The starting design is an antibody Fv that sits across helix, loop and strand segments of a bacterial DUF2442 domain-containing protein. All structures and outcomes described here are computational predictions, untested by experiment. Residues are numbered sequentially along each chain, not by an antibody convention.

Target sequence: MDRATPLIRSVATPAHARVSIDASDGNRYEADLSSLSAVYCFPPDAAEWSRVSIDSDGLALVWASGFEVHVDQIIGLATRAEPIASRMVRS

Starting design: VH: EVQLVESGGGLIQPGGSLRLSCVVSGFTLRYTYMSWIRQAPGKGLEWVSVILLRGTTFYADSVKGRFTISRDSSQNTLYLQMNSLRAEDTAVYYCARNSENGAAWGQGTLVTVSS VL: DIQMTQSPSPLSASVGDRVTITCQASQDIYKQLNWYQQKPGKAPKLLIHDASTLQAGVPSRFSGSGSGTDFTFTISSLQPEDIATYYCQQKFKLPLTFGGGTKVEIK

Structure prediction before any mutation:
């Protein structure tokens, strides 16, 4: 039984090799991606790290260097996951 | 256990074509960088091509326009289509997979381009 | 493209010698450099990633250092099983490039 892969709605880079994403599943994930430094083209410092974008499909983060990380990898490496606060849309 | 098994090498005449395959097995890795690297007999390592997580491809200048890297994600198989082969393409071709655990290489498949 | 210049090539040394191989990049690659060992008839084996981090199971006599453009690979006491060709590879920018290799032989 397959589950839909969550989409990345927003990203922040609080420190080199770290990301915080808001995902379509209603959760915020904070992840330490430093273990991926063994992969090709890993951005080497905080300045290059902050220059991240979300892929057009919302499935990956991409850097100009060519480094990419899929949302499933981010979730699997997350050190923290918590619900995004919800609120009444109407009064 | 991760294994990479190349196949499709052989003897071909200049101007000919070959398709190399690399079957990856082990537990499922959702997304990895996949590469071809070659080594001419008695020579060093030369990177040939890479396919990135989203399917973007890059090639060494020496093969650009003649070789095409591709992937069938449903079968965990990487391909290298080699067209307009030349004598200088003679080499052992390795596939390699890069992930958070570093690089894993296959044992290679020999391509010989000779009249 | 980033050119990787590796020296010496070849290298002859005695068992027990300290062996040093250098690798120079044509531009700053930070610490984005791997070292591989290749024995005859075998695929290359990754020994060191990120210039200085040893792969699991790699003997401690192997080490790497450097950043920027100048990198060093050292075998502190050469063993007979260390006869191989050693390659550096930059992983900072595509196309990925290797040094020319250093064949280490016992004299």
């Amino acid at each position: 039984m397959d589950r839909a892969t969550p989409l990345i709605r927003s990203v922040a880079t609080p420190a080199h090799a770290r990301v915080s994403i808001d995902a379509s599943d209603g959760n915020r994930y904070e992840a330490d991606l430093s273990s991926l430094s063994a992969v090709y083209c890993f951005p080497p410092d905080a300045a290059e790290w902050s220059r991240v974008s979300i892929d057009s499909d919302g499935l990956a983060l991409v850097w100009a260097s060519g480094f990419e990380v899929h949302v499933d990898q981010i979730i699997g490496l997350a050190t923290r996951a918590e619900p995004i606060a919800s609120r009444m849309v109407r009064s | 256990e991760v294994q990479l098994v190349e196949s499709g090498g052989g003897l071909i005449q200049p101007g000919g074509s070959l398709r190399l395959s690399c079957v990856v097995s082990g537990f499922t890795l959702r997304y990895t960088y996949m590469s071809w690297i070659r080594q001419a007999p008695g020579k060093g390592l030369e990177w040939v091509s890479v396919i990135l997580l989203r399917g973007t491809t890059f090639y060494a200048d020496s093969v650009k326009g003649r070789f095409t890297i591709s992937r069938d994600s449903s079968q965990n198989t990487l391909y290298l289509q080699m067209n307009s082969l030349r004598a200088e393409d003679t080499a052992v071709y390795y596939c390699a997979r890069n992930s958070e655990n570093g690089a894993a290489w296959g044992q290679g498949t020999l391509v010989t381009v000779s009249s | 493209d980033i050119q990787m210049t590796q020296s010496p090539s070849p290298l002859s040394a005695s068992v027990g010698d300290r062996v040093t191989i250098t690798c120079q990049a044509s531009q700053d690659i930070y610490k984005q450099l791997n070292w591989y060992q290749q024995k005859p008839g075998k695929a290359p084996k990754l020994l060191i990633h990120d210039a200085s981090t040893l792969q699991a199971g790699v003997p401690s006599r192997f080490s790497g250092s450097g950043s920027g453009t100048d990198f060093t690979f050292t075998i502190s006491s050469l063993q007979p099983e260390d006869i191989a060709t050693y390659y550096c590879q930059q992983k900072f920018k595509l196309p990925l490039t290797f040094g020319g290799g250093t064949k280490v032989e016992i004299k």

Target Y40 lies at the center of the interface, surrounded by heavy-chain Y33, S35, V50 and N98 and light-chain K91 and L96. On one side, CDR-H1 and CDR-H2 cover the target strand bearing E68 and H70, with salt bridges to target D72 and D55. On the other, the light chain follows the target from S37 to P44.

## Variant 1

Predicted binding goes up with light-chain F92→I. This CDR-L3 position rests against target P44 before and after, so an aromatic ring appears unnecessary, although the contacts do not explain the gain. The variant becomes the current lead.

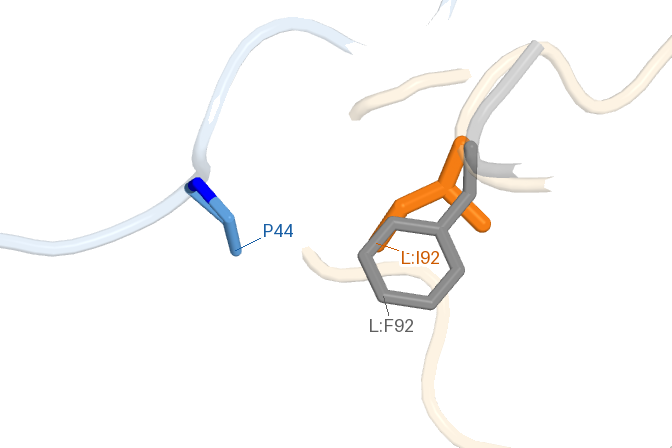
Light-chain F92→I beside target P44, with the old side chain gray, the new one orange and the target residue blue. In every panel, a dashed line is a polar contact in that particular model; a bond that most other predictions lack is treated as absent in the text.

## Variant 2

After heavy-chain S99→D, computed affinity stands above that of the current lead. Serine and aspartate alike only graze target A38 and V39 from CDR-H3. Heavy-chain R54 gains contact with target A60, so the benefit may be indirect. The mutation is carried forward.

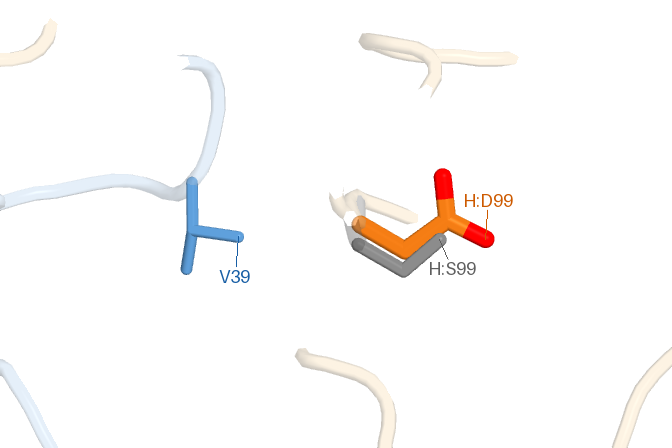
Heavy-chain S99→D near target V39.

## Variant 3

With heavy-chain T56→V and D99→E and light-chain D50→L, predicted affinity is much lower. In CDR-L2, leucine meets target S37 but cannot keep the aspartate's hydrogen bond. The heavy-chain sites had only marginal contacts, yet heavy-chain L52 leaves target G66 and heavy-chain N98 loses its bond to the target A38 backbone. Lost polar pairing may contribute, but no mutation can be singled out, and none is kept.

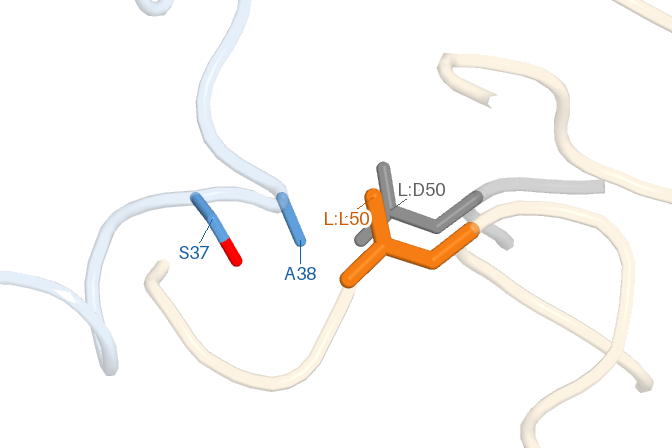
Light-chain D50→L with target S37 and A38.

## Variant 4

With light-chain H49→Y, the antibody is expected to bind less avidly. Either ring at this framework position lies against target A38, and light-chain K91 even gains a hydrogen bond to that residue's backbone. The contacts leave the decline unexplained, and histidine stays.

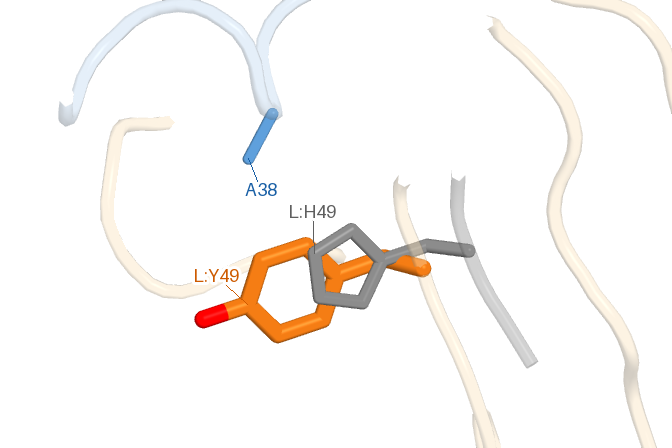
Light-chain H49→Y beside target A38.

## Variant 5

The modelled effect of heavy-chain N98→Y on binding is detrimental. The CDR-H3 asparagine hydrogen-bonds to the backbone of target A38 and Y40 and touches V39 and Y40, whereas tyrosine keeps only the packing against Y40. In this setting, new contacts elsewhere apparently fail to compensate, and the current lead stands.

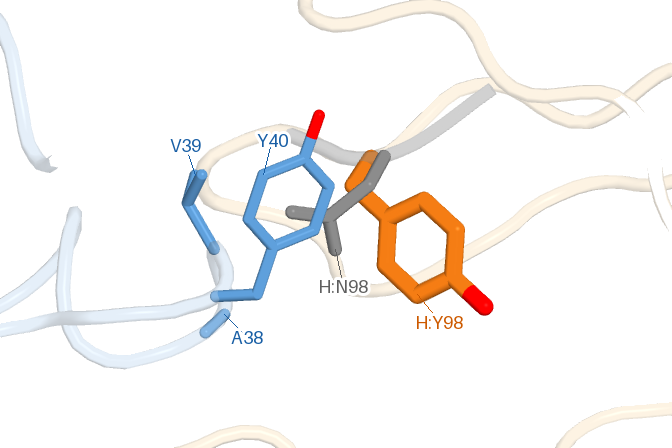
Heavy-chain N98→Y with target A38, V39 and Y40.

## Variant 6

In the modelled complex, the heavy-chain Y31→E variant binds far less favorably than the current lead. The CDR-H1 tyrosine spans target H70, D72 and Q73 and hydrogen-bonds to D72. Glutamate makes no lasting contact, probably because it lacks the ring and brings negative charge near an aspartate. It is discarded.

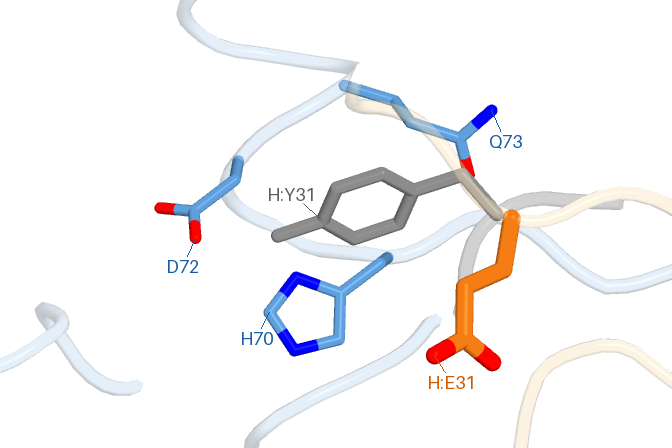
Heavy-chain Y31→E with target H70, D72 and Q73.

## Variant 7

When heavy-chain R54→K and E100→W join light-chain K91→V, predicted binding goes down. The CDR-H2 lysine keeps the salt bridge to target D55 but loses A60, while tryptophan meets target L36 as glutamate did. Valine gives up target S37 and A38, and heavy-chain N98 loses its bond to the target Y40 backbone. This variant alone cannot apportion the cost, and it is set aside.

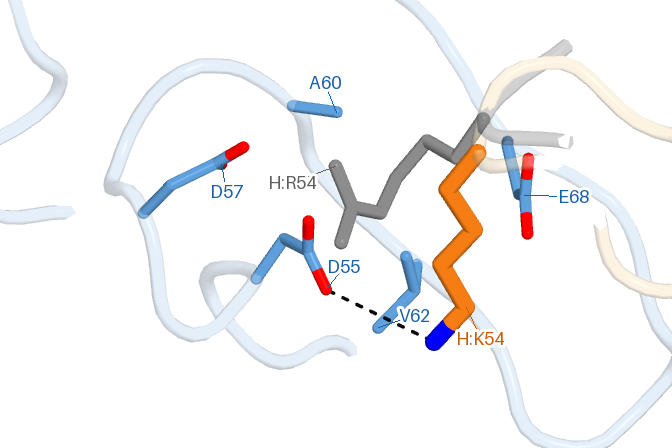
Heavy-chain R54→K among target D55, D57, A60, V62 and E68.

## Variant 8

After heavy-chain N98→K and D99→G and light-chain I92→A, computed affinity stands far below that of the current lead. The mutations replace side chains facing target A38 to Y40 and P44, altering CDR-H3 and CDR-L3 at once. The complex cannot be modelled reliably, so no new contacts can be described. The variant is dropped.

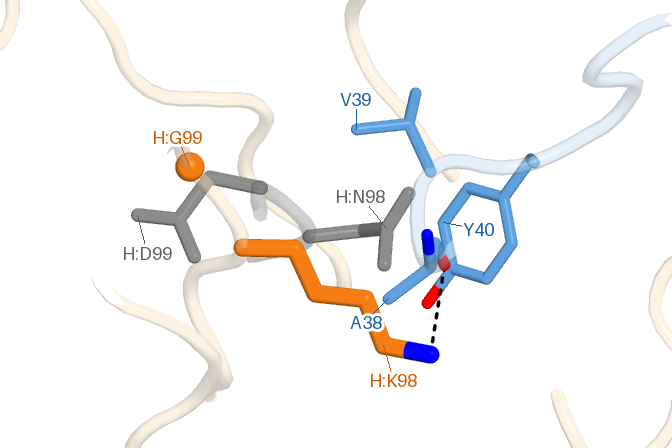
Heavy-chain N98→K and D99→G with target A38, V39 and Y40.

## Variant 9

After light-chain Y30→L, predicted affinity is much lower. Leucine in CDR-L1 still covers target P44 but has no hydroxyl to bond with D45, and nearby light-chain Q32 loses its bond to the target F42 backbone. Hydrophobic contact alone seems insufficient here, and tyrosine is retained.

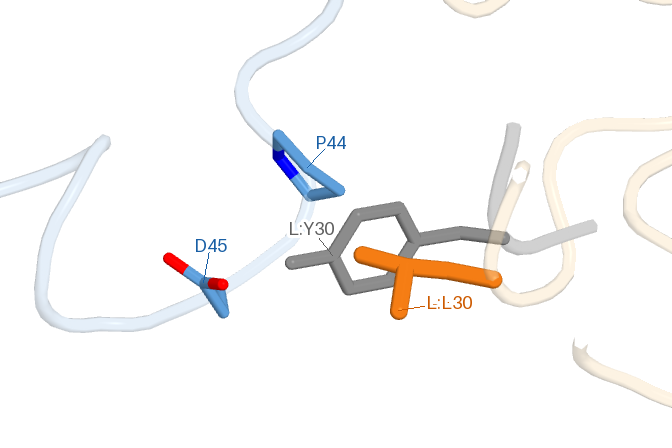
Light-chain Y30→L beside target P44 and D45.

## Variant 10

With heavy-chain Y33→D and N98→V and light-chain Q89→L, the antibody is expected to bind far less avidly. The original heavy-chain residues press against target V39 and Y40 and bond to the target backbone, while the glutamine only brushes Y40. No dependable binding arrangement emerges, plausibly because so much central contact is disturbed. None of the mutations is kept.

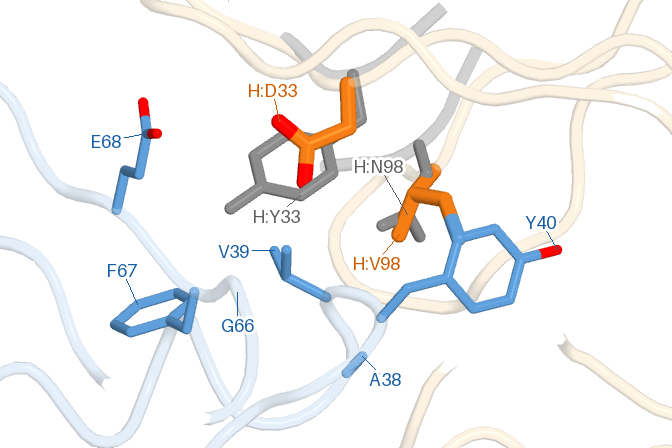
Heavy-chain Y33→D and N98→V with target A38 to Y40 and G66 to E68.

## Variant 11

The modelled effect of heavy-chain Y31→F with light-chain I92→G and L94→P is strongly detrimental. Phenylalanine keeps target H70 and Q73 but, lacking a hydroxyl, loses D72. Glycine abandons target P44, while proline still meets C41. New salt bridges from heavy-chain R30 and R54 to target D72 and D57 apparently cannot offset the combined losses, and the current lead is unchanged.

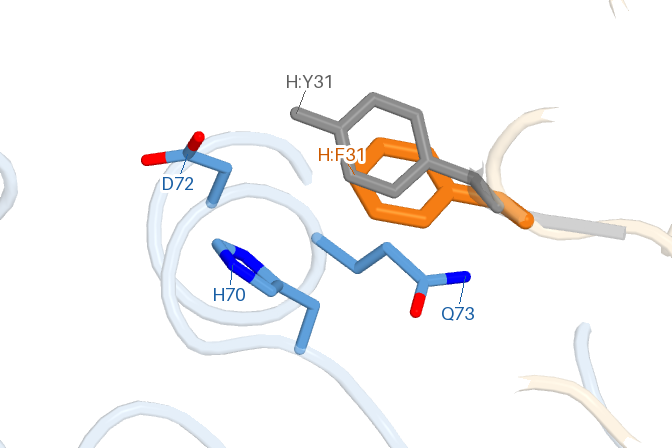
Heavy-chain Y31→F with target H70, D72 and Q73.

## Variant 12

In the modelled complex, the heavy-chain N98→I variant binds far less favorably than the current lead. Isoleucine touches target Y40 but loses V39 and the hydrogen bonds to the target backbone. Its branched, nonpolar side chain seems to offer too little in exchange, and it is rejected.

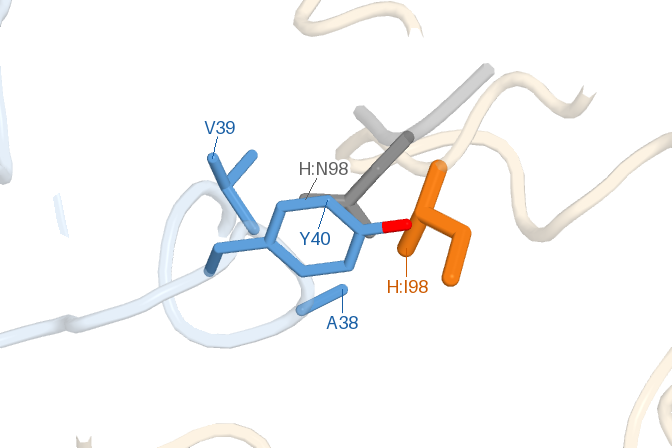
Heavy-chain N98→I with target A38, V39 and Y40.

## Variant 13

Predicted binding goes up with light-chain K91→V alone. Valine loses the hydrogen bond to the target S37 backbone and the contact with A38, but preserves packing against Y40 and the main-chain bond to C41. A nonpolar residue may suit this CDR-L3 site by avoiding the cost of burying a charge. The variant becomes the current lead, and suggests that the decline in variant 7 involves its heavy-chain mutations.

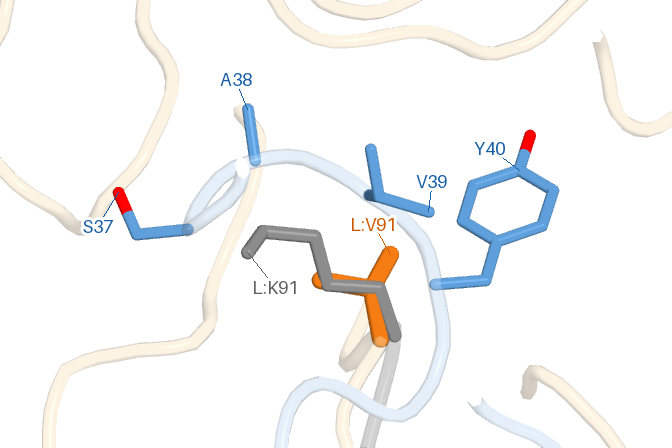
Light-chain K91→V with target S37 to Y40.

## Variant 14

After heavy-chain S35→F and light-chain D50→S and L94→W, computed affinity stands far below that of the current lead. Phenylalanine adds packing against target Y40, but serine loses the hydrogen bond to target S37 and tryptophan scarcely meets target C41. Crowding and the lost bond may each contribute. The set is discarded.

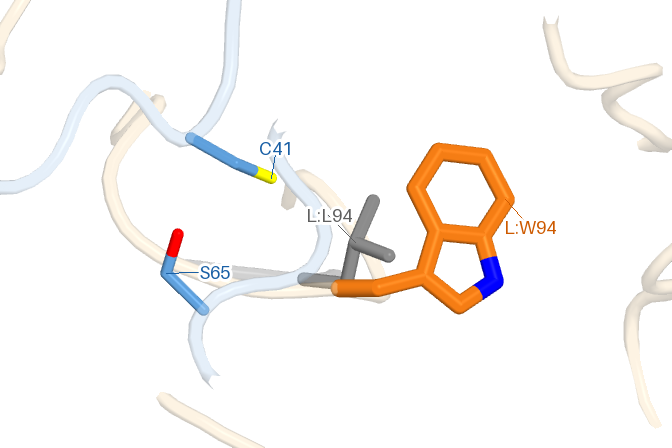
Light-chain L94→W near target C41 and S65.

## Variant 15

After heavy-chain M34→Y and N98→Y and light-chain V91→I, predicted affinity is higher. Heavy-chain position 34 in CDR-H1, previously out of contact, now hydrogen-bonds to target Y40 through its own backbone, and isoleucine reaches target A38. Heavy-chain Y98 again forfeits the asparagine's bonds but, unlike in variant 5, holds target V39 as well as Y40.

Hydrogen bonds also shift nearby: heavy-chain Y31 trades target D72 for H70, and heavy-chain Y33 trades target G66 for Q73. Since heavy-chain N98→Y alone is unfavorable in an earlier lead, its effect may depend on its neighbors. All three mutations enter the current lead, with none credited individually.

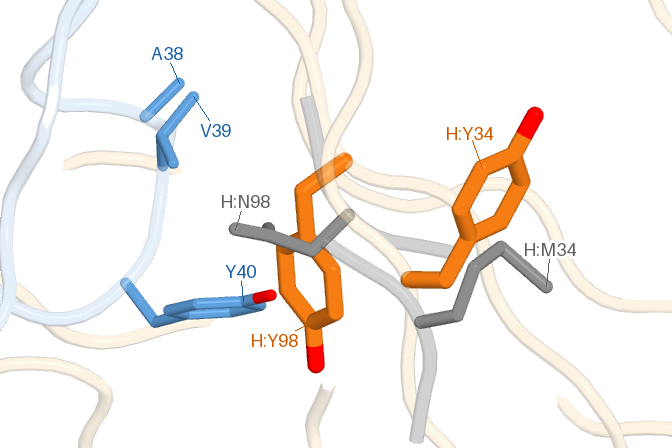
Heavy-chain N98→Y and M34→Y with target A38, V39 and Y40.

## Variant 16

With light-chain L94→F, the antibody is expected to bind far less avidly. The CDR-L3 ring keeps target C41 and adds Y40, but heavy-chain Y31, Y33 and Y34 lose their hydrogen bonds to target H70, Q73 and Y40, respectively. The added bulk may unsettle the target against CDR-H1. Leucine stays.

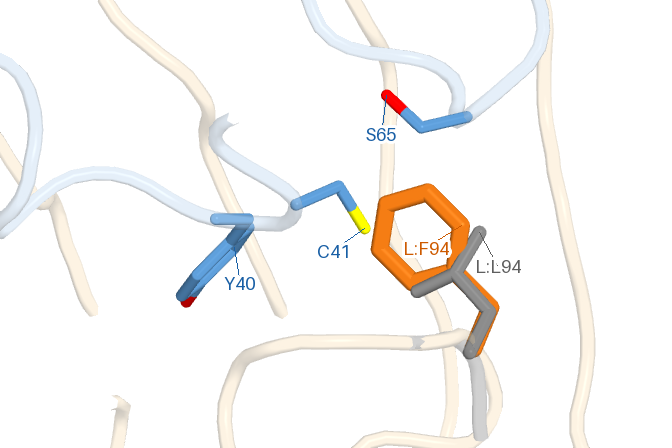
Light-chain L94→F with target Y40, C41 and S65.

## Variant 17

The modelled effect of heavy-chain Y33→I on binding is strongly detrimental. Tyrosine links target V39 and Y40 to Q73 and the E68 backbone, whereas isoleucine retains only Y40, and neighboring CDR-H1 hydrogen bonds disappear. Spanning these segments probably requires the long ring and its hydroxyl, so tyrosine remains.

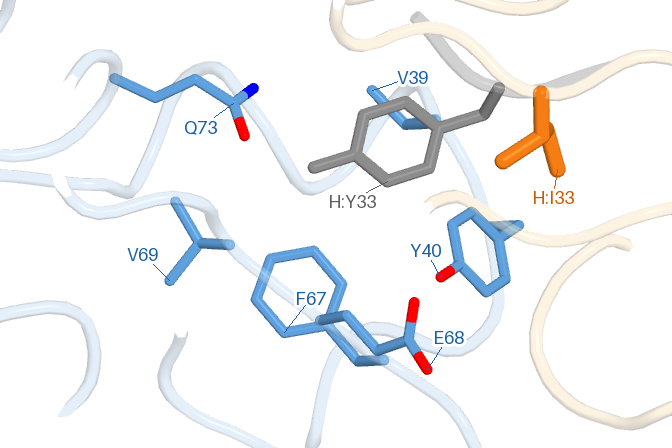
Heavy-chain Y33→I with target V39, Y40, F67 to V69 and Q73.

## Variant 18

In the modelled complex, the heavy-chain L53→K variant binds far less favorably than the current lead. The CDR-H2 leucine lies along target E68 and V69, its backbone bonded to E68. Lysine exchanges all this for contact with target H70, and heavy-chain Y34 and I51 lose their backbone bonds to target Y40. A long, charged side chain seems to unseat the loop, and it is not kept.

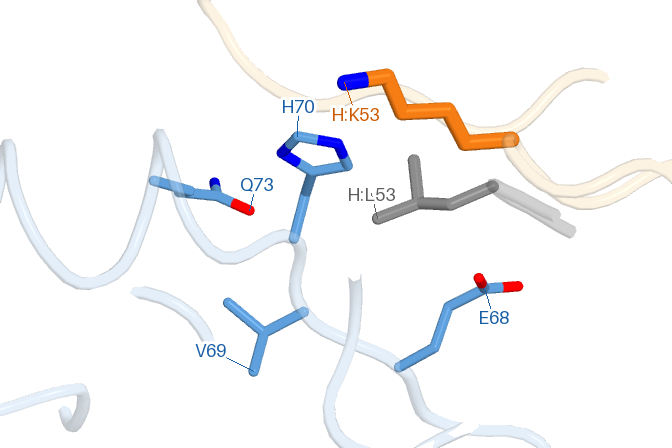
Heavy-chain L53→K with target E68, V69, H70 and Q73.

## What the target favors

The best design is variant 15, predicted to bind far better than the start. It carries heavy-chain M34→Y, N98→Y and S99→D and light-chain K91→I and F92→I.

Final design: VH: EVQLVESGGGLIQPGGSLRLSCVVSGFTLRYTYYSWIRQAPGKGLEWVSVILLRGTTFYADSVKGRFTISRDSSQNTLYLQMNSLRAEDTAVYYCARYDENGAAWGQGTLVTVSS VL: DIQMTQSPSPLSASVGDRVTITCQASQDIYKQLNWYQQKPGKAPKLLIHDASTLQAGVPSRFSGSGSGTDFTFTISSLQPEDIATYYCQQIIKLPLTFGGGTKVEIK

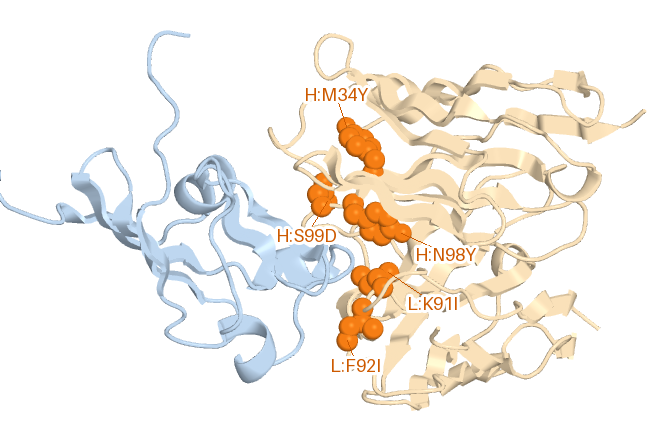
The final complex, with the target pale blue, the binder pale orange and side chains that differ from the start as orange spheres.

The predictions favor a binder that encloses target Y40 with aromatic and aliphatic side chains: heavy-chain Y33, V50 and Y98, light-chain L96, and valine or isoleucine at light-chain 91. Heavy-chain Y98 is favored only alongside heavy-chain Y34 and light-chain I91; otherwise, backbone-bonding asparagine fares best among the residues tried.

Around this center, the predictions favor tyrosines that both pack and hydrogen-bond, at heavy-chain 31 facing target H70 to Q73 and light-chain 30 facing target P44 and D45. They also prefer heavy-chain L53 along the target strand, light-chain I92 against target P44 and, for unclear reasons, heavy-chain D99. Heavy-chain R54 and light-chain D50 supply polar partners for target D55 and S37, though neither is tested alone. The changes to avoid are charge at heavy-chain 31 or 53, aliphatic replacements for the hydrogen-bonding tyrosines, isoleucine at heavy-chain 98, tyrosine at light-chain 49 and aromatic bulk at light-chain 94.